# Reading an antibody interface with a DUF433 protein

Target, a DUF433 domain-containing protein from Cyanophyceae: MQLEDYFNFLAPNDIRLKGTRVGIETILYDFIHRARTPEEIAQTYPSLTLEQVYATILYYLHNKEAFSKYLADWLEWNHQQVKAQQLNPSPTAIRMRKLRAEQRKKINHAQVSSR

Starting antibody Fv: VH: EVQLVESGGGLIQPGGSLRLSCVVSGFTISDNLMSWIRQAPGKGLEWVSVIWANGSTNYADSVKGRFTISRDSSQNTLYLQMNSLRAEDTAVYYCARDQRGLDAWGQGTLVTVSS VL: DIQMTQSPSPLSASVGDRVTITCQASQDVIKYLNWYQQKPGKAPKLLIHDASSLEAGVPSRFSGSGSGTDFTFTISSLQPEDIATYYCQQDVFYPGTFGGGTKVEIK

Folding the sequences together gives this model.
Amino acid sequence: MQLEDYFNFLAPNDIRLKGTRVGIETILYDFIHRARTPEEIAQTYPSLTLEQVYATILYYLHNKEAFSKYLADWLEWNHQQVKAQQLNPSPTAIRMRKLRAEQRKKINHAQVSSR
Amino acid sequence: EVQLVESGGGLIQPGGSLRLSCVVSGFTISDNLMSWIRQAPGKGLEWVSVIWANGSTNYADSVKGRFTISRDSSQNTLYLQMNSLRAEDTAVYYCARDQRGLDAWGQGTLVTVSS
Amino acid sequence: DIQMTQSPSPLSASVGDRVTITCQASQDVIKYLNWYQQKPGKAPKLLIHDASSLEAGVPSRFSGSGSGTDFTFTISSLQPEDIATYYCQQDVFYPGTFGGGTKVEIK
């Protein structure tokens, strides 16, 4: 069994776990940048098995240089998508940001008063 | 050429059962994620169930315990067994290939649950 | 379950107008956001997967953007054949959830 057998290589910048729609960048971001354990990652994405998560991490560890561009390009794309929404928010987005901020304040006050 | 054809819809009394079929051509169902989606008359789309390539299944809470998704790889056919039907299950039921989005859909089959 | 909130609904516009539909997820769905078009009496059709990737054969006037919780679908110049209901859908968490839909009408 080859390690590459866990993945569908749809394009050079689009590598996904077989039997799922989850891209390897999703797992690697959580592992590298959010410092989540493989177990936490598998719990977050129910379509993934723990074996698939470990296979992705192992594949990354064997190919770090090749994946530095892959992950960097995805991180830049993601940043630009988020930034574009923040700079030109719809009226609904503005309302939802205000509601979430108000809800966070209510949750924080409730947590301070809980036993 | 990808084609999906649903059948098995009809009029049924509350508490009854129906089995929907979706015959697929142009791809192998056991190599893909397959989903059922429903749409009540005049309403929006609701995801119902998925079967993963490895045979695992997930269900919407509204149908869990009553509906069973299955497949027959030799017939290239997807099934939805619907038990204990309720009036709120009245909808057009679509089968769809589930990859990067639901990229191929059948024409739908109408299920009407009425006394 | 993740809630998907679409706006506006409904939407009326003139031919040639730029039309914008927004979709907000109740939690982070990363790039895993799809857009569908459904014309009356027809099955839905996937237009955009992964927030911004246009499906083959879909006219270039359709586009999508966003990541995380905030997503935008745009028709750059509305055509008469674009009368339809448009749905967003997240498909990274189960149950995979659709927005409530935005019916686009021509004035």

The site includes the target's Gly19 to Gly23 loop, nearby strand residues Leu10, Asp14 and Arg16, a patch around Tyr45, and a helix bearing Trp74, Trp77 and Gln81. Binder residues are marked HC (heavy chain) or LC (light chain) and numbered sequentially along each chain. Every structure and binding outcome here is computed, not measured.

Each round mutates the baseline, meaning the best design so far.

## The CDR3 loops and their neighbours

Round 1. Does LC Tyr94Glu, in CDR3, make a better or a worse binder?

Prediction: A better binder. The tyrosine hydrogen-bonds to target Arg21, whereas the glutamate has no consistent partner in this model, so direct contacts do not explain the gain. A negative charge near that arginine may be favorable. LC Glu94 joins the baseline.

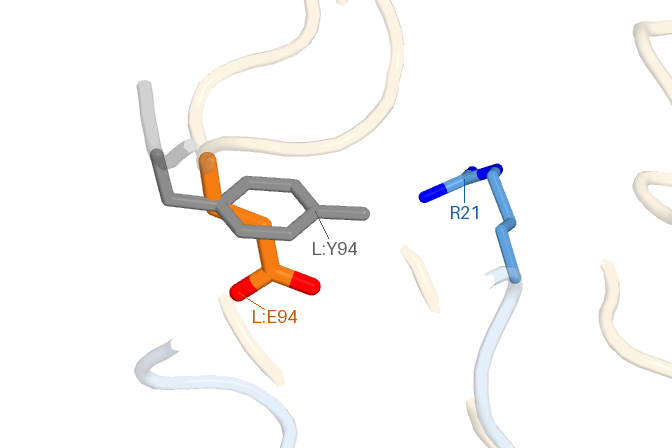
LC Tyr94Glu beside target Arg21, with the old side chain gray, the new one orange and the target blue. The close-ups each come from a single predicted structure, whose polar contacts are dashed; a bond that most other predictions lack is treated as absent in the text.

Round 2. What is the net effect of HC Leu33Asp with LC Tyr32Phe, both in CDR1 loops?

Prediction: A large net loss in binding. The leucine lies against target Gly19, Thr20 and Arg21. The tyrosine touches target Val22 and hydrogen-bonds to Thr26 and the Gly23 backbone. The variant cannot be placed reliably on the target. Losing either the leucine's packing or the tyrosine's hydroxyl could be responsible.

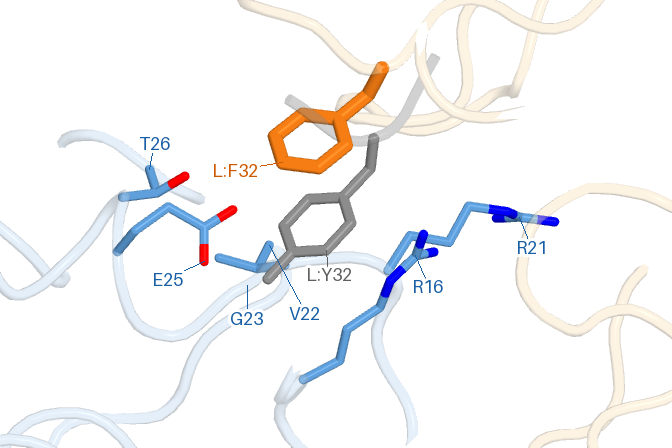
LC Tyr32Phe with target Val22, Gly23, Thr26 and their neighbours.

Round 3. What would you expect from HC Asp98Trp, in CDR3?

Prediction: Expect much weaker binding. The aspartate forms a salt bridge with target Arg21, and with tryptophan no dependable complex emerges. The bulky, neutral ring probably cannot substitute for the charge pairing.

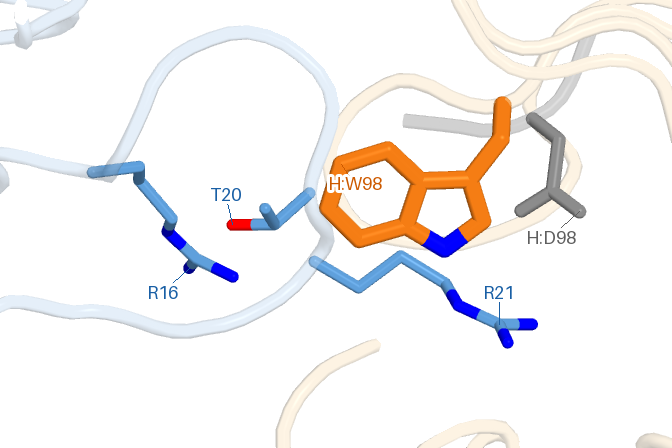
HC Asp98Trp with target Arg16, Thr20 and Arg21.

Round 4. Is the binder better or worse with LC Asp91Trp, in CDR3?

Prediction: A far worse binder. This aspartate rests against target Arg21 and shares a backbone hydrogen bond with it. The variant's placement is uncertain, but tryptophan plausibly crowds the arginine while removing a complementary charge.

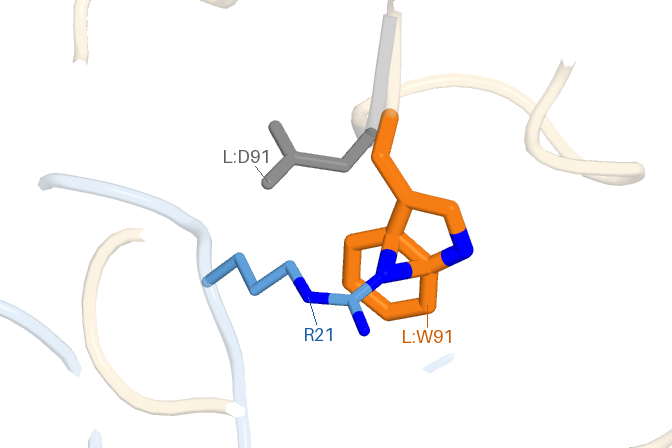
LC Asp91Trp with target Arg21.

Round 5. How does binding change on combining HC Trp52Ser, in CDR2, with LC Tyr32Phe?

Prediction: A large net loss. The tryptophan covers target Gly19 and Ser47, a surface that serine is probably too small to span. Phenylalanine again lacks the hydroxyl for bonding to target Gly23 and Thr26. No convincing arrangement is found, and the two mutations' effects cannot be separated.

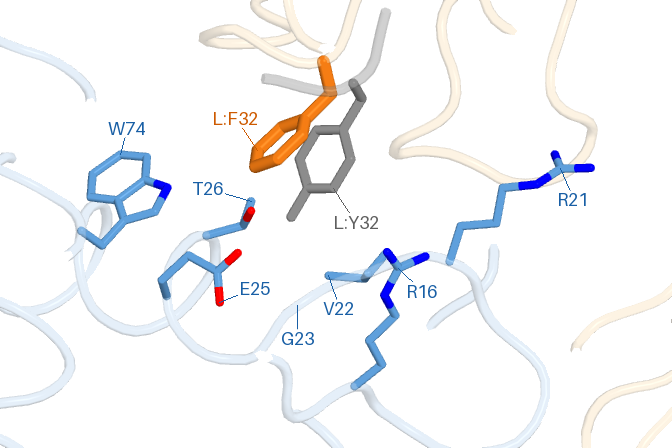
LC Tyr32Phe amid target residues including Gly23, Thr26 and Trp74.

## LC CDR2 and the CDR3 loops

Round 6. What would you expect if LC Ser52Leu is applied in CDR2?

Prediction: Expect much weaker binding. The serine only grazes target Trp77 and Gln81, yet the leucine variant has no trustworthy fit. Such light contacts do not explain so large a loss, although this position beside the helix may prefer a polar side chain.

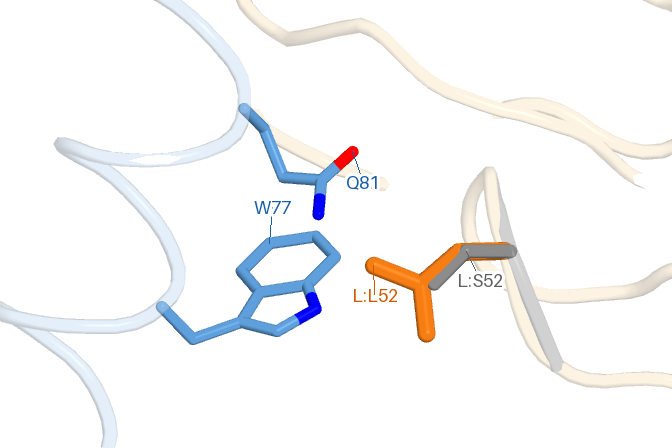
LC Ser52Leu, overlaid on the earlier design's pose, with target Trp77 and Gln81.

Round 7. Does LC Val92Met, in CDR3, give a better or a worse binder?

Prediction: A worse binder. Both side chains lean on target Tyr45, but with methionine the antibody shifts. HC Leu33 loses target Gly19 and Thr20, and HC Trp52 loses target Ser47. The longer, flexible side chain seems to keep its local contact at the expense of the heavy chain's fit.

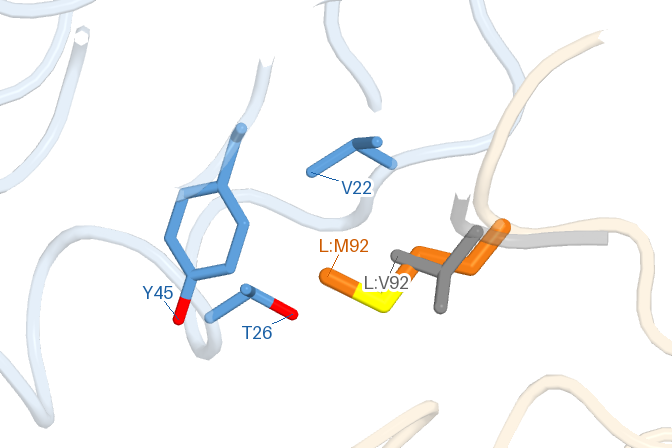
LC Val92Met with target Val22, Thr26 and Tyr45.

Round 8. What is the net effect of HC Arg100Tyr, in CDR3, together with LC Ser52Asn?

Prediction: A large net gain in binding. The arginine contacts target Leu10 and Arg16 and forms a salt bridge with Asp14, but brings its positive charge close to that of Arg16. Tyrosine gives up the bridge and lies against target Leu10, Arg16 and Arg21. Meanwhile, LC Asn52 settles against target Trp77, which serine only brushes.

Elsewhere, HC Leu33 loses target Thr20, and LC Asp50 no longer sits near the like charge of target Asp14. Less repulsion and fuller packing may both contribute, though neither mutation is tested alone. Both enter the baseline.

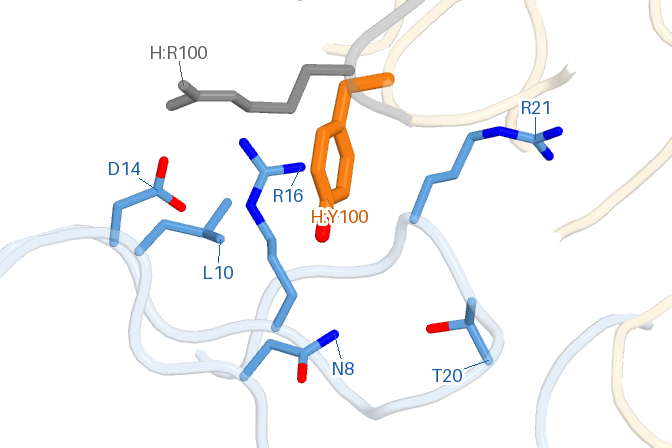
HC Arg100Tyr with target residues including Leu10, Asp14, Arg16 and Arg21.

Round 9. What would you expect from LC Phe93Tyr plus LC Glu94Leu, in CDR3?

Prediction: Expect much weaker binding. Before and after, LC position 93 meets target Tyr45 and LC position 94 meets target Pro46, so the contacts offer no explanation. Removing a negative charge near target Arg21 may matter, as may the added hydroxyl.

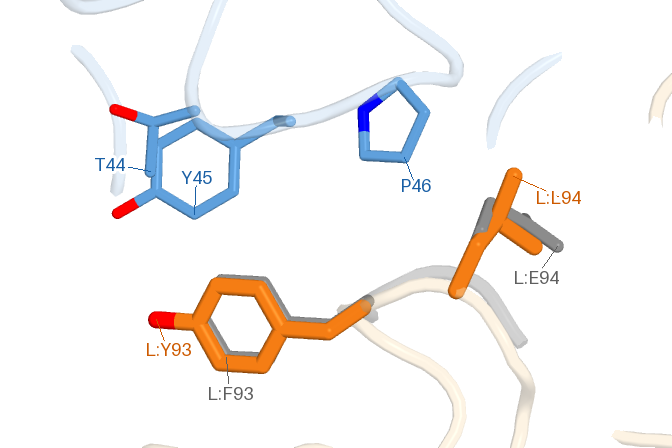
LC Phe93Tyr and Glu94Leu with target Thr44, Tyr45 and Pro46, the old binder overlaid on the new pose.

Round 10. Do HC Ala53Glu and HC Asn54Asp, in CDR2, make the binder better or worse?

Prediction: Far worse. Neither original residue holds a lasting target contact, yet the variant cannot be positioned with confidence. Lost contacts do not account for this. Adjacent negative charges might disturb the loop that carries HC Trp52.

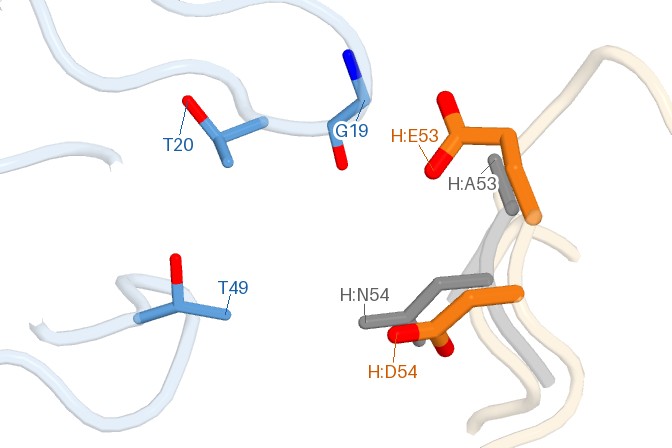
HC Ala53Glu and Asn54Asp, overlaid on the earlier design's pose, with target Gly19, Thr20 and Thr49.

Round 11. What is the net effect of altering the baseline with LC Val92Ile?

Prediction: A net gain in binding. Isoleucine keeps valine's contact with target Tyr45. LC Tyr32 gains packing against target Arg21, while LC Ile30 loses it against target Tyr45. Unlike methionine, isoleucine retains valine's branching near the backbone, which may let it add bulk without unseating the antibody. LC Ile92 is carried forward.

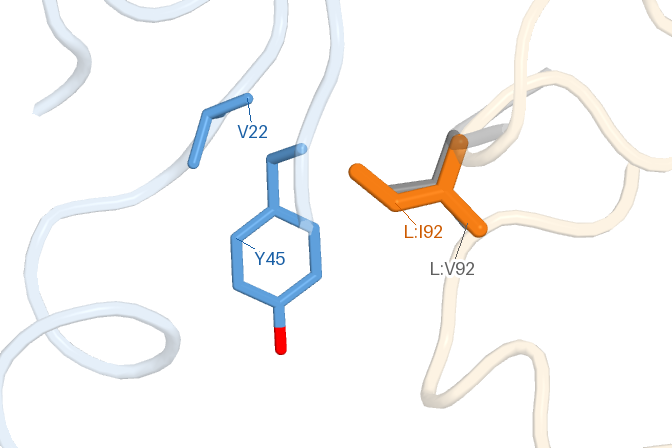
LC Val92Ile with target Val22 and Tyr45.

## Around LC CDR1

Round 12. What would you expect from LC Lys31Ile?

Prediction: Expect much weaker binding. Although close to the like charge of target Arg16, the lysine forms a salt bridge with target Glu25 and lies along Trp77. Isoleucine finds no stable partner. The antibody shifts, separating LC Asn52 from target Trp77 and breaking the backbone hydrogen bond from LC Gly66 to target Gln81. Lysine's reach and charge appear to hold the light chain against the helix.

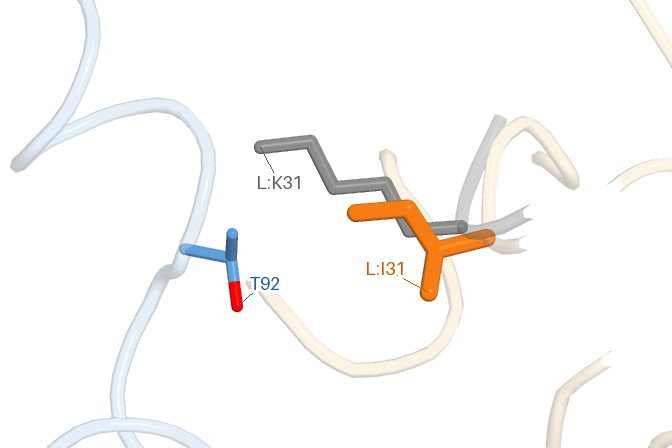
LC Lys31Ile with target Thr92, the old binder overlaid on the new pose.

Round 13. Is the binder better or worse with HC Asp98Tyr and LC Tyr32Val?

Prediction: Far worse. The pair removes the aspartate that bridges to target Arg21, along with the ring and hydroxyl that engage target Arg21, Val22, Gly23 and Thr26. No reliable complex results. Either loss could suffice, and round 3 already suggests that an aromatic is a poor replacement for HC Asp98.

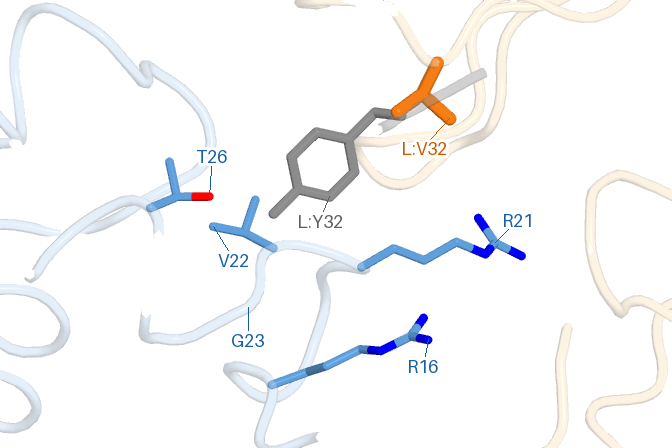
LC Tyr32Val with target Arg16, Arg21, Val22, Gly23 and Thr26.

Round 14. How does binding change with LC Ile30Arg plus LC Tyr32Phe?

Prediction: A large net loss. The isoleucine nestles against target Thr26 and Trp74, where a long, charged arginine may fit badly. Phenylalanine cannot make the tyrosine's hydrogen bonds to target Gly23 and Thr26. The variant's binding geometry is unresolved. Every design with LC Tyr32Phe fares badly, which casts suspicion on the missing hydroxyl, but each also carries another mutation.

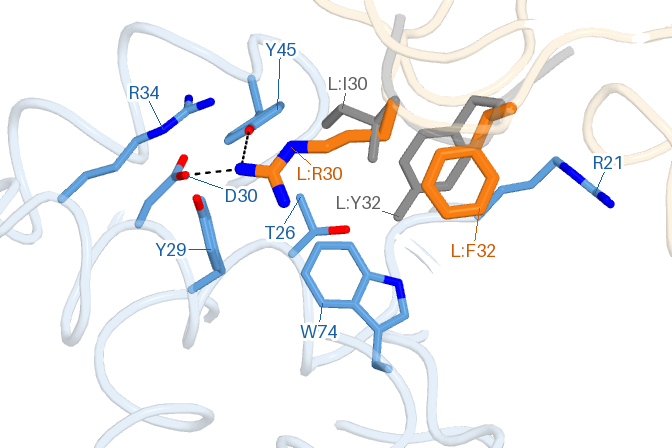
LC Ile30Arg and Tyr32Phe with target residues including Arg21, Thr26, Tyr45 and Trp74.

## HC CDR2 and CDR3

Round 15. What would you expect from HC Asn54Leu?

Prediction: Expect roughly unchanged binding. Neither asparagine nor leucine engages the target consistently, so the extra hydrophobic surface probably has nothing to bury against. The baseline keeps asparagine.

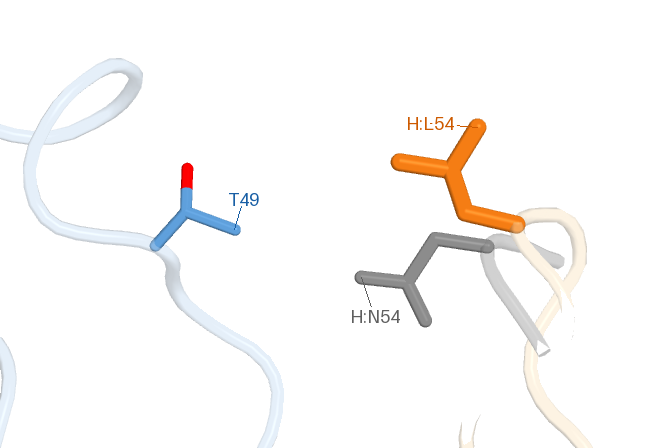
HC Asn54Leu with target Thr49.

Round 16. Do HC Ala53Asn and HC Tyr100Ser make a better or a worse binder?

Prediction: A worse binder. The asparagine just reaches target Gly19, where alanine has no regular contact. Serine hydrogen-bonds to target Arg16 but gives up the tyrosine's packing across Leu10, Arg16 and Arg21. New contacts elsewhere, including a salt bridge from LC Asp70 to target Arg97, do not compensate. Loss of the ring is a plausible cause, though it is not isolated, and the baseline stands.

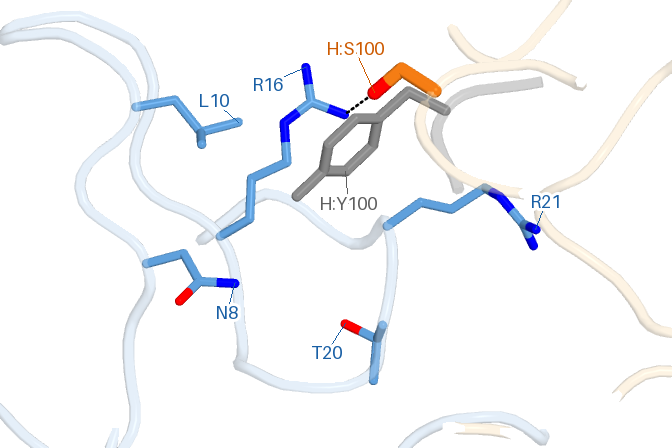
HC Tyr100Ser with target residues including Leu10, Arg16 and Arg21.

## The whole interface

The best design overall: VH: EVQLVESGGGLIQPGGSLRLSCVVSGFTISDNLMSWIRQAPGKGLEWVSVIWANGSTNYADSVKGRFTISRDSSQNTLYLQMNSLRAEDTAVYYCARDQYGLDAWGQGTLVTVSS VL: DIQMTQSPSPLSASVGDRVTITCQASQDVIKYLNWYQQKPGKAPKLLIHDANSLEAGVPSRFSGSGSGTDFTFTISSLQPEDIATYYCQQDIFEPGTFGGGTKVEIK

It carries HC Arg100Tyr with LC Ser52Asn, Val92Ile and Tyr94Glu. It is predicted to bind far better than the starting antibody, and its interface is modelled with confidence. In this complex, LC Glu94 forms a salt bridge with target Arg21.

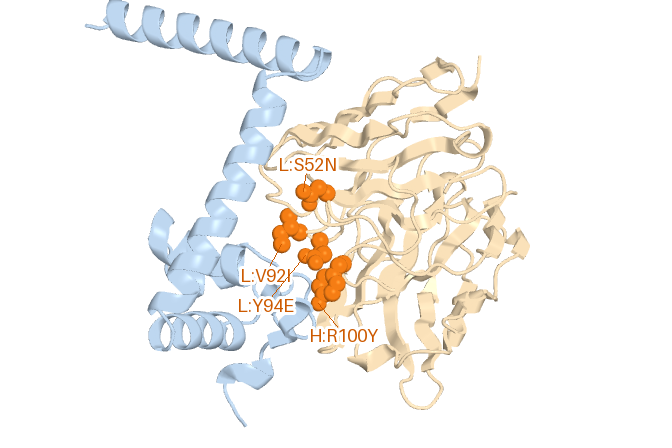
The whole final complex, with the target pale blue, the binder pale orange and side chains that differ from the start as orange spheres.

The predictions favor a binder that surrounds target Arg21 with acidic side chains, here HC Asp98, LC Asp91 and LC Glu94. Beside them, they favor a neutral aromatic at HC 100, spanning target Leu10, Arg16 and Arg21, although the evidence comes from paired mutations. The same caution applies to keeping LC Tyr32 for its ring and hydroxyl, and HC Leu33, HC Trp52 and LC Ile30 for their packing.

At target Tyr45, the preferred partner is a branched hydrophobic residue at LC 92, with isoleucine the best of those tried, alongside LC Phe93. Near target Trp77, the models favor lysine at LC 31, which also pairs with target Glu25, and a modest polar residue at LC 52. LC framework residues Ser65, Gly66, Ser67 and Thr72 add hydrogen bonds along the helix, though no round tests them.

The predictions argue against aromatics at HC 98 or LC 91, methionine at LC 92, leucine at LC 52 and isoleucine at LC 31. They also disfavor combining LC Tyr93 with Leu94, and placing an acidic pair at HC 53 and 54. Negative charge appears most useful where it can reach target Arg21.